# Side-chain swaps in a minibinder against a YbaB/EbfC protein

The target was a YbaB/EbfC DNA-binding family protein from Pseudonocardiaceae.

Target sequence: MTDPLANVQRLVDDWERDAEEKAARYESMRQEVERISITASAANGAVSVTVGPNGIPNAVSMTDGVSRLRPEQIAAAVMEAMGKAQAGYPAELARIVGGTVGPTPSGQHIVAVAERNFPQPEPDDRPAAPPRRRPGDDGDFTDDSFLR

Starting binder: SDDDDIIDIERFIDIIRIYFGGDNDDDVDELKSVLKPIYKKQSKKNKKAFRKKLRLVHDLNNEILDGFDFKFVYILLRLIIRLLRRMIRVAKN

Modelled complex:
């Protein structure tokens, strides 16, 4: 004799156990995300930037190599290193999500938000002018990519 | 009201299918047929608490795209499920 109430009780027990397990997996994910630390460099290693959770920079370091740079070159190197580090955040988040909560719609959503916040640099179809030695030669606003 | 009770149980089932996977329509019908009478017998206070948690999960589900903490969703679901288990136990007495 199949008891519908017993069937429902079994489903409820299974749901509670599954909910508890999933909450634990998301807590593990949170703890691993909290430990994210991504470092990137620019100016031949003279400038390094480290970002943590949500891509927030939390350290900048420089070697004696910066003494050969003008102030605007140092500033550009910091921004370059930071952008590189931030661009690595979605991939690191995806690795953590896959290892904790797996390929679920909610896990995919978490990664998609990070990809929206820190998009990877796309190959630029405008002629990549050779890197110019001075700020402003390839300035923030020289941009035929706005046509796309 | 009876309409509110029906809506509460159907909303619960919809949420369960989103977060735990869908069952076939026969399982859904069995869930409705078992849970609706049990829920109807609950006190107004217990129904209000259950409904409030369902609404919170529903609102949080709509905000997931904005970086919400998925751990919190499953904690709330566990609380809702535990309330339901207690309702079932009371109905058996």
């Amino acid at each position: 004799m199949t008891d519908p109430l017993a069937n429902v009780q079994r489903l409820v027990d299974d749901w509670e156990r599954d909910a508890e397990e999933k909450a634990a997996r998301y807590e593990s994910m949170r703890q691993e995300v909290e430990r994210i630390s991504i470092t990137a460099s620019a100016a031949n290693g003279a400038v390094s930037v480290t970002v943590g959770p949500n891509g927030i920079p939390n350290a900048v370091s420089m070697t004696d190599g910066v003494s050969r740079l003008r102030p605007e070159q140092i500033a550009a190197a910091v921004m370059e290193a930071m952008g590189k580090a931030q661009a690595g955040y979605p991939a690191e988040l995806a690795r953590i999500v896959g290892g904790t909560v797996g390929p679920t719609p909610s896990g995919q959503h978490i990664v998609a938000v990070a990809e929206r916040n820190f998009p990877q640099p796309e190959p630029d179809d405008r002629p990549a002018a050779p890197p110019r030695r001075r700020p402003g030669d390839d300035g923030d606003f020289t941009d035929d990519s706005f046509l796309r | 009201s009876d309409d509110d009770d029906i809506i509460d149980i159907e909303r619960f089932i919809d949420i369960i299918r989103i977060y735990f996977g869908g069952d076939n329509d026969d399982d859904v019908d069995e869930l409705k047929s078992v849970l609706k009478p049990i829920y109807k017998k609950q006190s107004k206070k217990n129904k209000k608490a259950f409904r409030k948690k369902l609404r919170l999960v529903h609102d949080l589900n709509n905000e997931i795209l904005d970086g919400f903490d998925f751990k919190f969703v499953y904690i709330l679901l566990r609380l809702i499920i535990r309330l339901l288990r207690r309702m079932i136990r009371v109905a058996k007495n």

All structures and binding effects were computed, not measured.

## Round 1: Phe20Tyr, Leu65Ile, Ile88Glu

Binder Phe20 lay against target Trp15, Asp18 and Ala19, Leu65 grazed target His109, and Ile88 met target Gln9. With these swaps, predicted affinity fell steeply, and the parent was kept. No reliable pose emerged. Added polarity at two hydrophobic contacts may have been responsible.

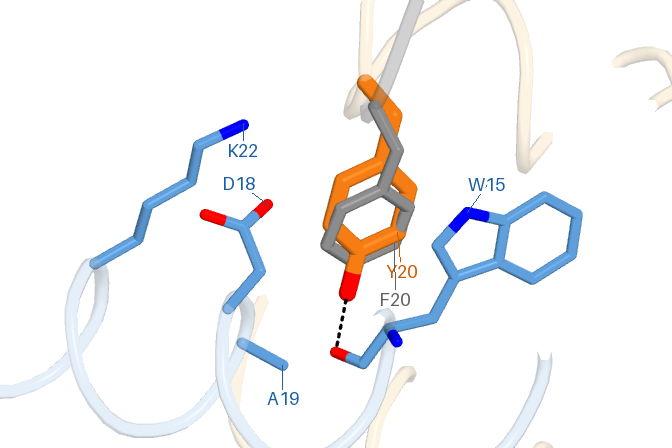
Phe20Tyr beside target Trp15, Asp18, Ala19 and Lys22, with the old side chain gray, the new orange and target residues blue. Here and below, any dashes link polar atoms that lie close in one sampled model; the discussion ignores those that don't recur across predictions.

## Round 2: Asp14Glu, His58Met, Asp59Glu, Ile81Leu

Of these binder residues, only Ile81 held steady contacts, with target Val12, Trp15 and Glu16. The variant was predicted to outbind the parent and replaced it. Leu81 kept those partners, and binder Leu84 gained target Val12, although a salt bridge to target Glu20 disappeared. Leucine may have fitted better, but its effect was not isolated.

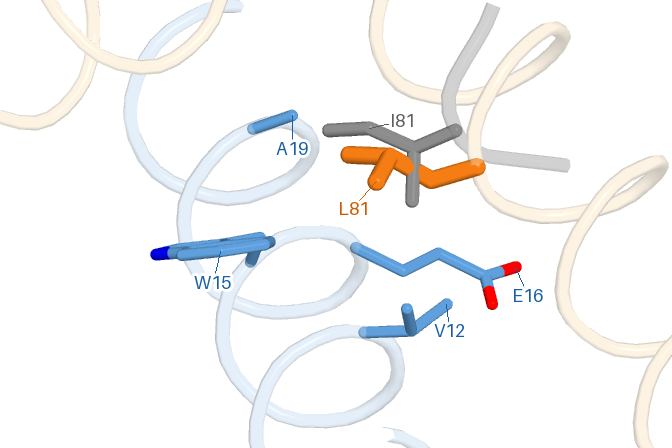
Ile81Leu among target Val12, Trp15, Glu16 and Ala19.

## Round 3: Phe68Tyr

Binder Phe68 rested against target Arg30. The swap was probably neutral for predicted binding, so the parent stayed. Tyrosine made the same contact, its hydroxyl apparently adding nothing.

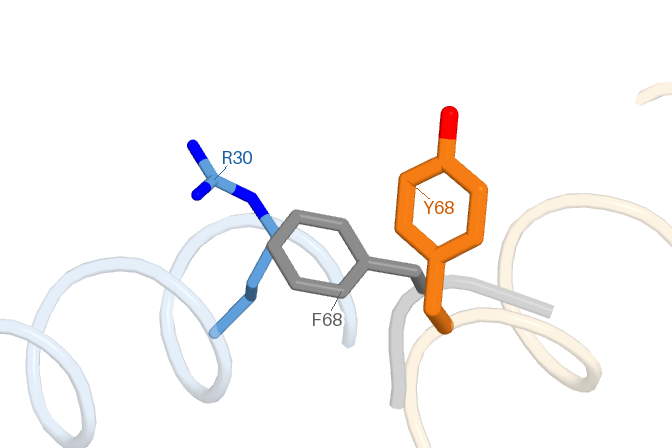
Phe68Tyr next to target Arg30.

## Round 4: Glu30Asp, Phe70Leu, Leu77Lys

Binder Glu30 touched target Pro4 and hydrogen-bonded to Asn7. Binder Phe70 met target Tyr26, Ser106 and Ile110, while Leu77 brushed target Ala19. Modelled affinity dropped sharply with these swaps, which were discarded. In a shifted pose, Asp30 and Lys77 had no steady partners, and Leu70 met target Tyr26 and Phe141. Aspartate was perhaps too short, and lysine costly near the interface.

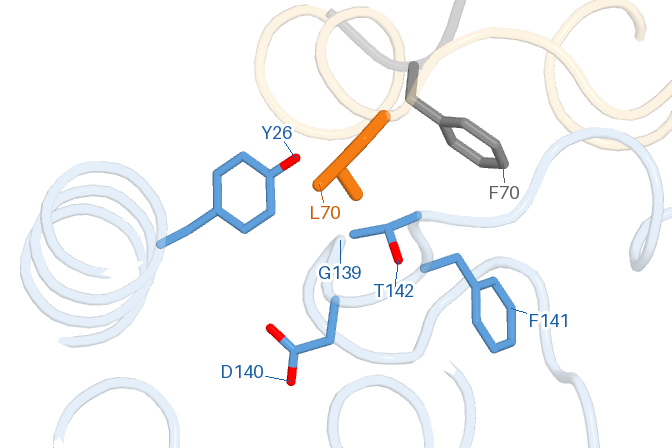
Phe70Leu near target Tyr26 and Phe141, with the old binder laid onto the new pose.

## Round 5: Phe20Gln, Asp23Leu, Ile64Leu, Leu81Thr

Binder Phe20 and Leu81 both leaned on target Trp15, while Asp23 and Ile64 skimmed target Trp15 and His109, respectively. This binder was predicted to underperform the parent and was dropped. The pose moved, with Gln20 hydrogen-bonding to target Lys22 and Thr81 to Trp15, but Thr81 missed target Val12. The new polar bonds seemingly could not repay the lost hydrophobic cover.

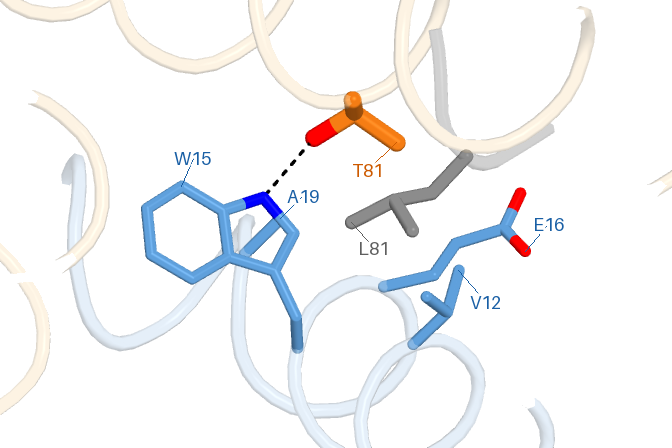
Leu81Thr with target Val12, Trp15, Glu16 and Ala19.

## Round 6: Tyr19Glu, Phe68Asp, Leu77Met, Ile88Asn

Binder Tyr19 and Leu77 lightly touched target Lys22 and Ala19, respectively. Binder Phe68 met target Arg30, and Ile88 covered target Leu5, Gln9 and Val12. The set probably made a far weaker binder in the model and was rejected. It could not be placed reliably, perhaps partly because asparagine suited Ile88's largely nonpolar patch poorly.

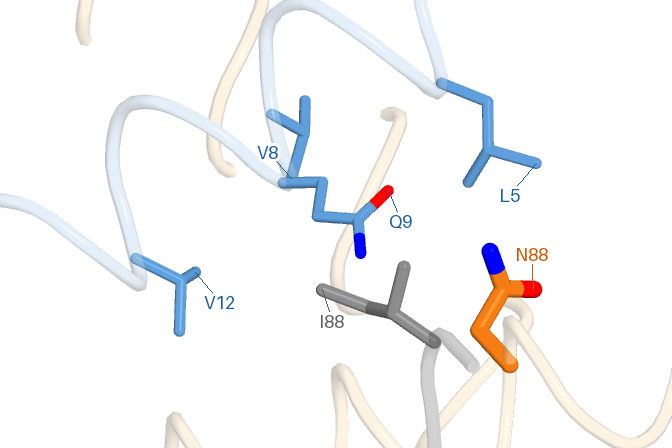
Ile88Asn near target Leu5, Val8, Gln9 and Val12, with the variant laid onto the earlier design's pose.

## Round 7: Glu63Phe, Arg78Ala, Arg85Tyr

Binder Glu63 had no steady partner, Arg78 lay along target Glu16 and Glu20, and Arg85 formed salt bridges with target Asp13 and Glu16. Predicted affinity was preserved, and the parent remained. The pose shifted, Tyr85 hydrogen-bonded to target Gln9, and binder Arg82 paired with target Glu20, plausibly compensating for the lost bridges.

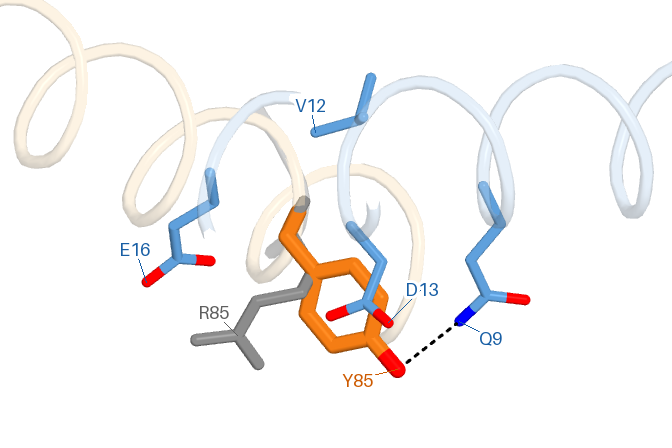
Arg85Tyr facing target Gln9, Val12, Asp13 and Glu16.

## Round 8: Glu30Gln, Phe70Ala, Lys71Gln

Binder Glu30 hydrogen-bonded to target Asn7, Phe70 contacted target Tyr26, Ser106 and Ile110, and Lys71 paired with target Glu27. The variant roughly matched the parent in predicted binding and was not adopted. In an altered pose, Gln30 kept its hydrogen bond, Gln71 made one to target Glu27, and Ala70 retained only target Tyr26. Both charges and the ring appeared dispensable in this combination.

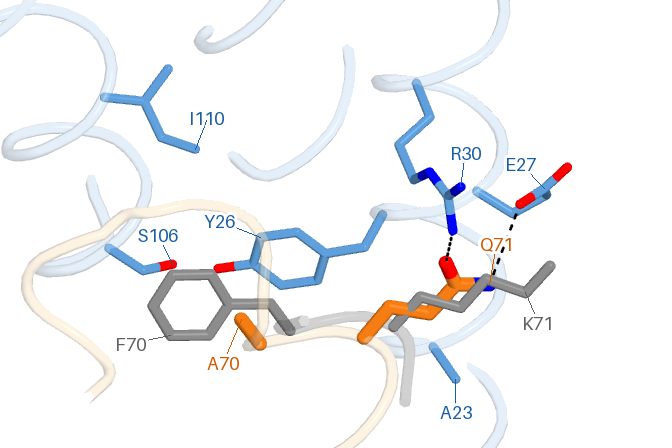
Lys71Gln and Phe70Ala near target Ala23, Tyr26, Glu27, Arg30, Ser106 and Ile110.

## Round 9: Gly21Ala, Gln42Ala, Phe68Gln

Among these binder loop residues, only Phe68 had a steady partner, target Arg30. The swaps probably gave a better binder, as modelled, and were carried forward. Gln68 only grazed target Arg30, while binder Leu65 gained a hydrogen bond involving backbone with target His109. The loops may have settled differently, but the contacts explained little.

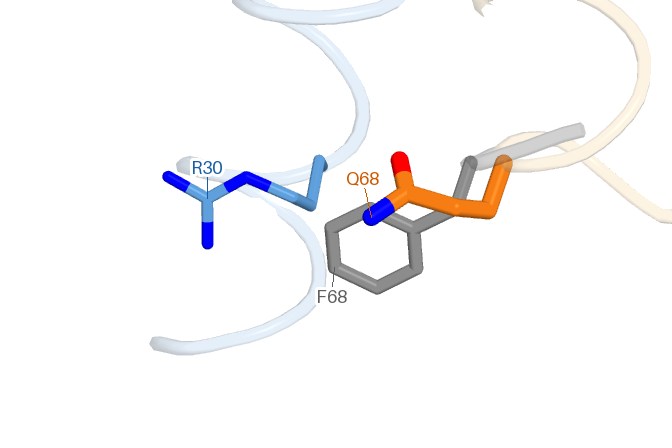
Phe68Gln beside target Arg30.

## Round 10: Arg11Ser

Binder Arg11 made no lasting contact with the target. With serine there, computed affinity held level, and the parent stood. Ser11 found no partner either, as expected away from the interface.

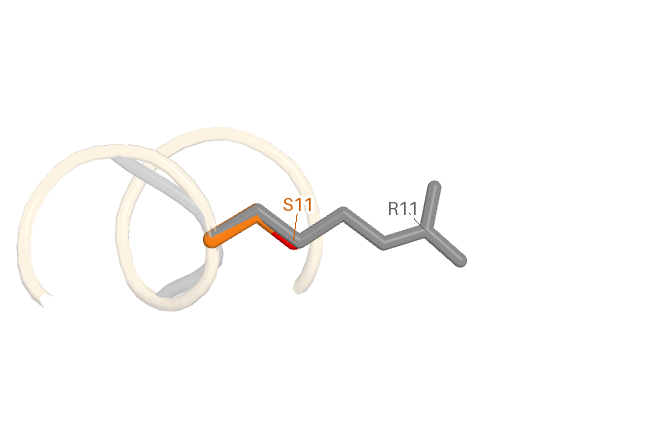
Arg11Ser, with the old binder laid onto the new pose and no target residue close enough to draw.

## Round 11: Leu65Ala, Phe70Arg, Leu77Tyr

Binder Leu65 hydrogen-bonded to target His109, Phe70 met target Tyr26, Ser106 and Ile110, and Leu77 skimmed target Ala19. This variant was predicted to fall far short of the parent and was set aside. The binder shifted, with Arg70 turning to target Ala23 and Glu27 and Tyr77 occupying target Lys22, Ala23 and Tyr26. Tyrosine's bulk may have displaced it, while Ala65 offered target Ile110 little surface.

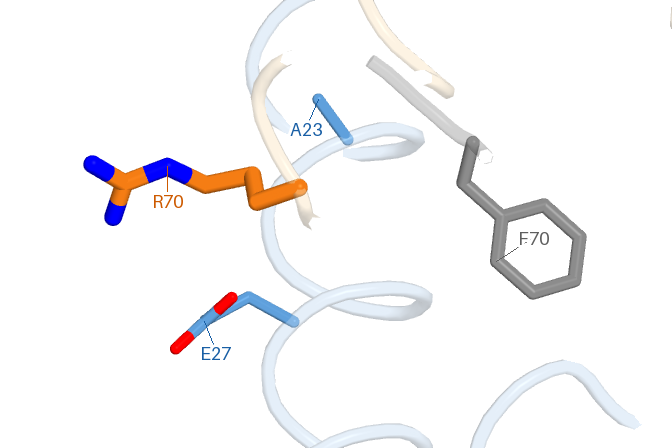
Phe70Arg near target Ala23 and Glu27, with the old binder laid onto the new pose.

## Round 12: Glu30Phe, Phe70Gln, Arg82Lys, Ile88Ser

Binder Glu30 touched target Pro4, Phe70 retained the same partners, Arg82 paired with target Glu16, and Ile88 met target Gln9. The prediction pointed to a much worse binder, so the parent stayed. Lys82 lacked the salt bridge, Gln70 missed target Ile110, and Ser88 scarcely reached the target. Binder Leu31 and Val34 also lost contacts, suggesting a loosened hold on target Pro4, Leu5 and Val8.

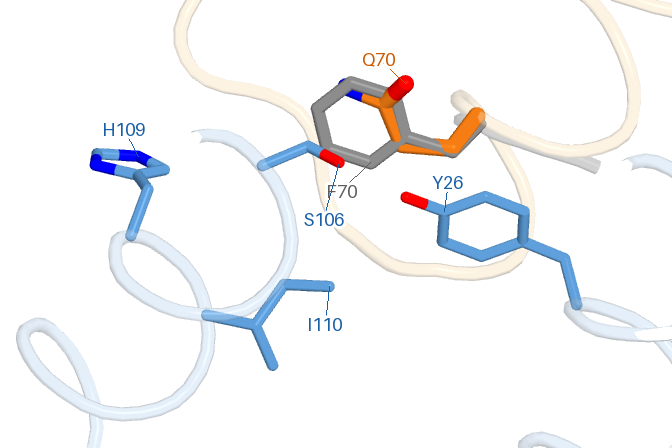
Phe70Gln with target Tyr26, Ser106, His109 and Ile110.

## Round 13: Tyr74Arg

Binder Tyr74 lay across target Ala19, Lys22, Ala23 and Tyr26. With arginine there, predicted affinity climbed, and the variant became the parent. Arg74 kept target Ala23 and formed a salt bridge with Glu20. The pose shifted, and binder Ile18 gained a backbone-to-backbone hydrogen bond with target Ser106. This lone swap earned the credit, probably through both charge pairing and the new seating.

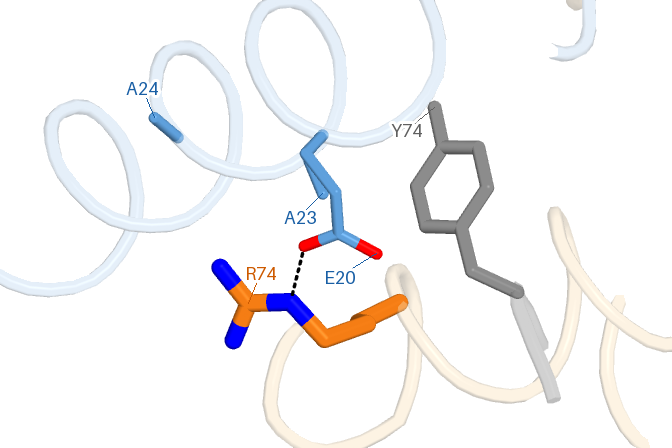
Tyr74Arg near target Glu20, Ala23 and Ala24, with the old binder laid onto the new pose.

## Round 14: Phe20Met, Asp27Met, Val34Trp, Leu65Ala

Binder Phe20 touched target Trp15 and Lys22, and Asp27 met target Leu11. Binder Val34 sat against target Pro4, Leu5 and Val8, and Leu65 against target His109 and Ile110. The variant was predicted to trail the parent badly and was discarded. Trp34 kept valine's partners, but Met20 lost target Lys22 and Ala65 lost target Ile110. Hydrogen bonds to target His109 and Ile110 also vanished, so shrinking binder residue 65 may have loosened that patch.

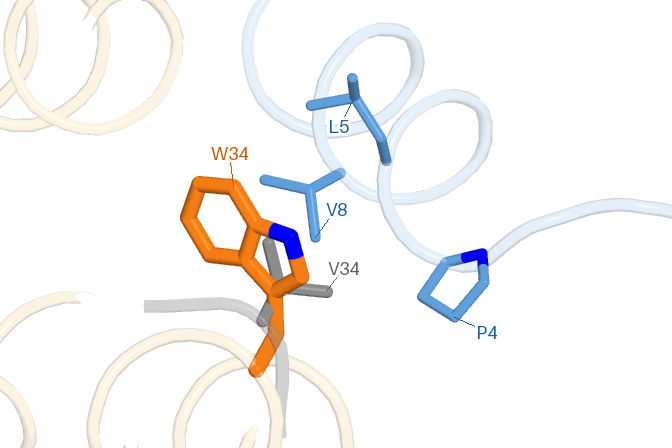
Val34Trp against target Pro4, Leu5 and Val8.

## Round 15: Leu31Ser, Arg74Leu, Lys92Tyr

Binder Leu31 contacted target Val8, Arg74 paired with target Glu20, and Lys92 brushed target Gln9. These swaps probably made a far poorer binder in the model and were not kept. The pose moved, Ser31 made only faint contacts, Leu74 met target Lys22, Ala23 and Tyr26, and Tyr92 reached target Leu5. Losing both arginine's salt bridge and leucine's hydrophobic bulk likely outweighed these additions.

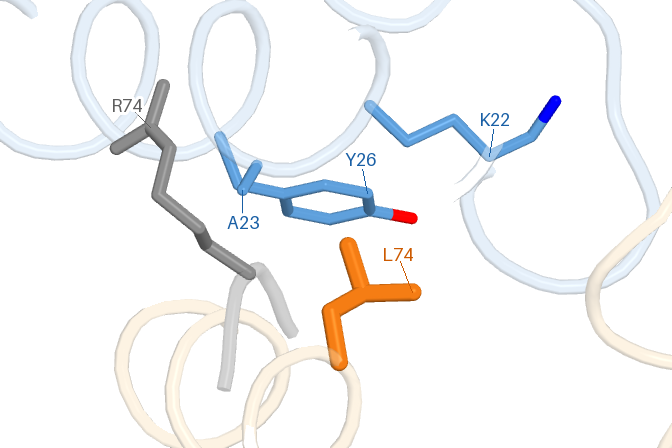
Arg74Leu near target Lys22, Ala23 and Tyr26, with the old binder laid onto the new pose.

## Round 16: Phe20Leu, Lys71Glu, Ile88Gly

Binder Phe20 rested on target Trp15 and Lys22, Lys71 grazed target Arg30, and Ile88 covered target Val8 and Gln9. Predicted affinity plunged with these swaps, leaving the parent in place. No dependable complex emerged. Glycine removed a hydrophobic side chain and may have weakened its helix, though the other swaps could have contributed.

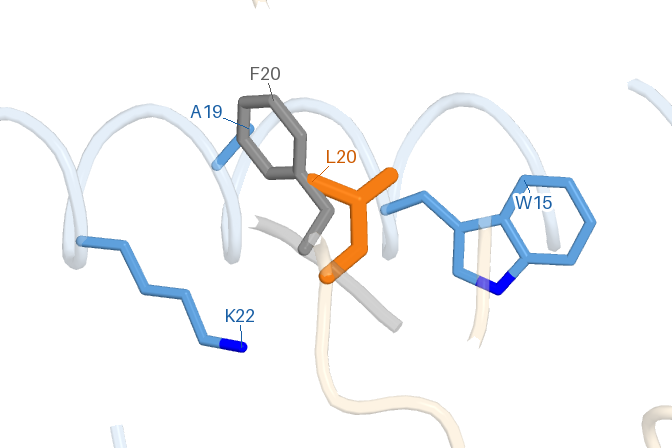
Phe20Leu beside target Trp15, Ala19 and Lys22.

## Round 17: Tyr19Phe, Ala21Gly, Leu65Ile

Binder Tyr19 met target Tyr26 and Ser106 and made a backbone hydrogen bond with Lys22. Binder Ala21 touched target Trp15, and Leu65 met target His109 and Ile110. The variant was predicted to outbind the parent and succeeded it. Phe19 and Ile65 kept their predecessors' partners, while Gly21 left target Trp15. Binder Ile18, Val28 and Ile88 gained target His109, Trp15 and Val12, respectively, suggesting snugger packing that no single swap could claim.

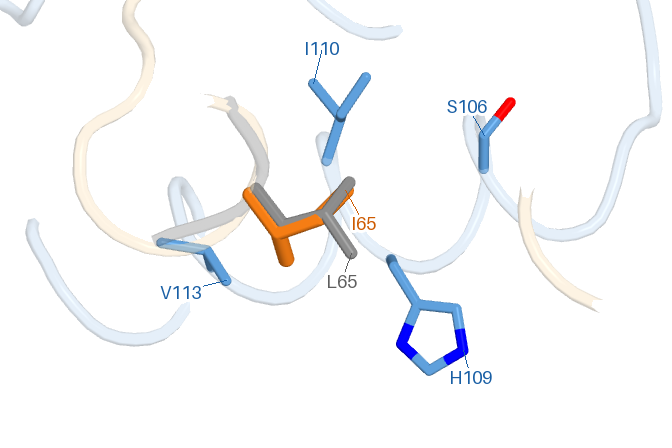
Leu65Ile with target Ser106, His109, Ile110 and Val113.

## What the target wanted

The best design came from round 17 and combined the swaps of rounds 2, 9, 13 and 17, with glycine restored at binder position 21. It had a confidently modelled interface and was predicted to bind far better than the start.

Final binder: SDDDDIIDIERFIEIIRIFFGGDNDDDVDELKSVLKPIYKKASKKNKKAFRKKLRLVMELNNEIIDGQDFKFVRILLRLILRLLRRMIRVAKN

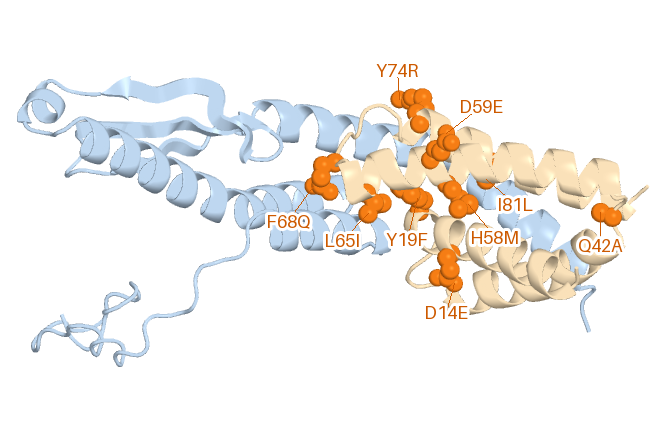
The whole final complex, target pale blue and binder pale orange, with side chains that differ from the start as orange spheres.

The predictions favored hydrophobic cover along the target helix from Pro4 to Trp15, supplied by binder Phe20, Leu31, Val34, Leu81, Leu84 and Ile88. They also favored positive charge facing target Asp13, Glu16 and Glu20. Binder Arg74 had the clearest support, while Arg78 and Arg85 were replaceable in one combination. Near target Tyr26, Ser106, His109 and Ile110, the preferred arrangement had an aromatic ring at binder position 19, leucine or isoleucine at 65, and a backbone hydrogen bond from Ile18.

The predictions argued against polar or tiny residues at binder positions 31, 81 and 88, alanine at 65, and replacing Phe20 or Leu77. Every such variant fared worse, though each carried other swaps, so the blame remained shared.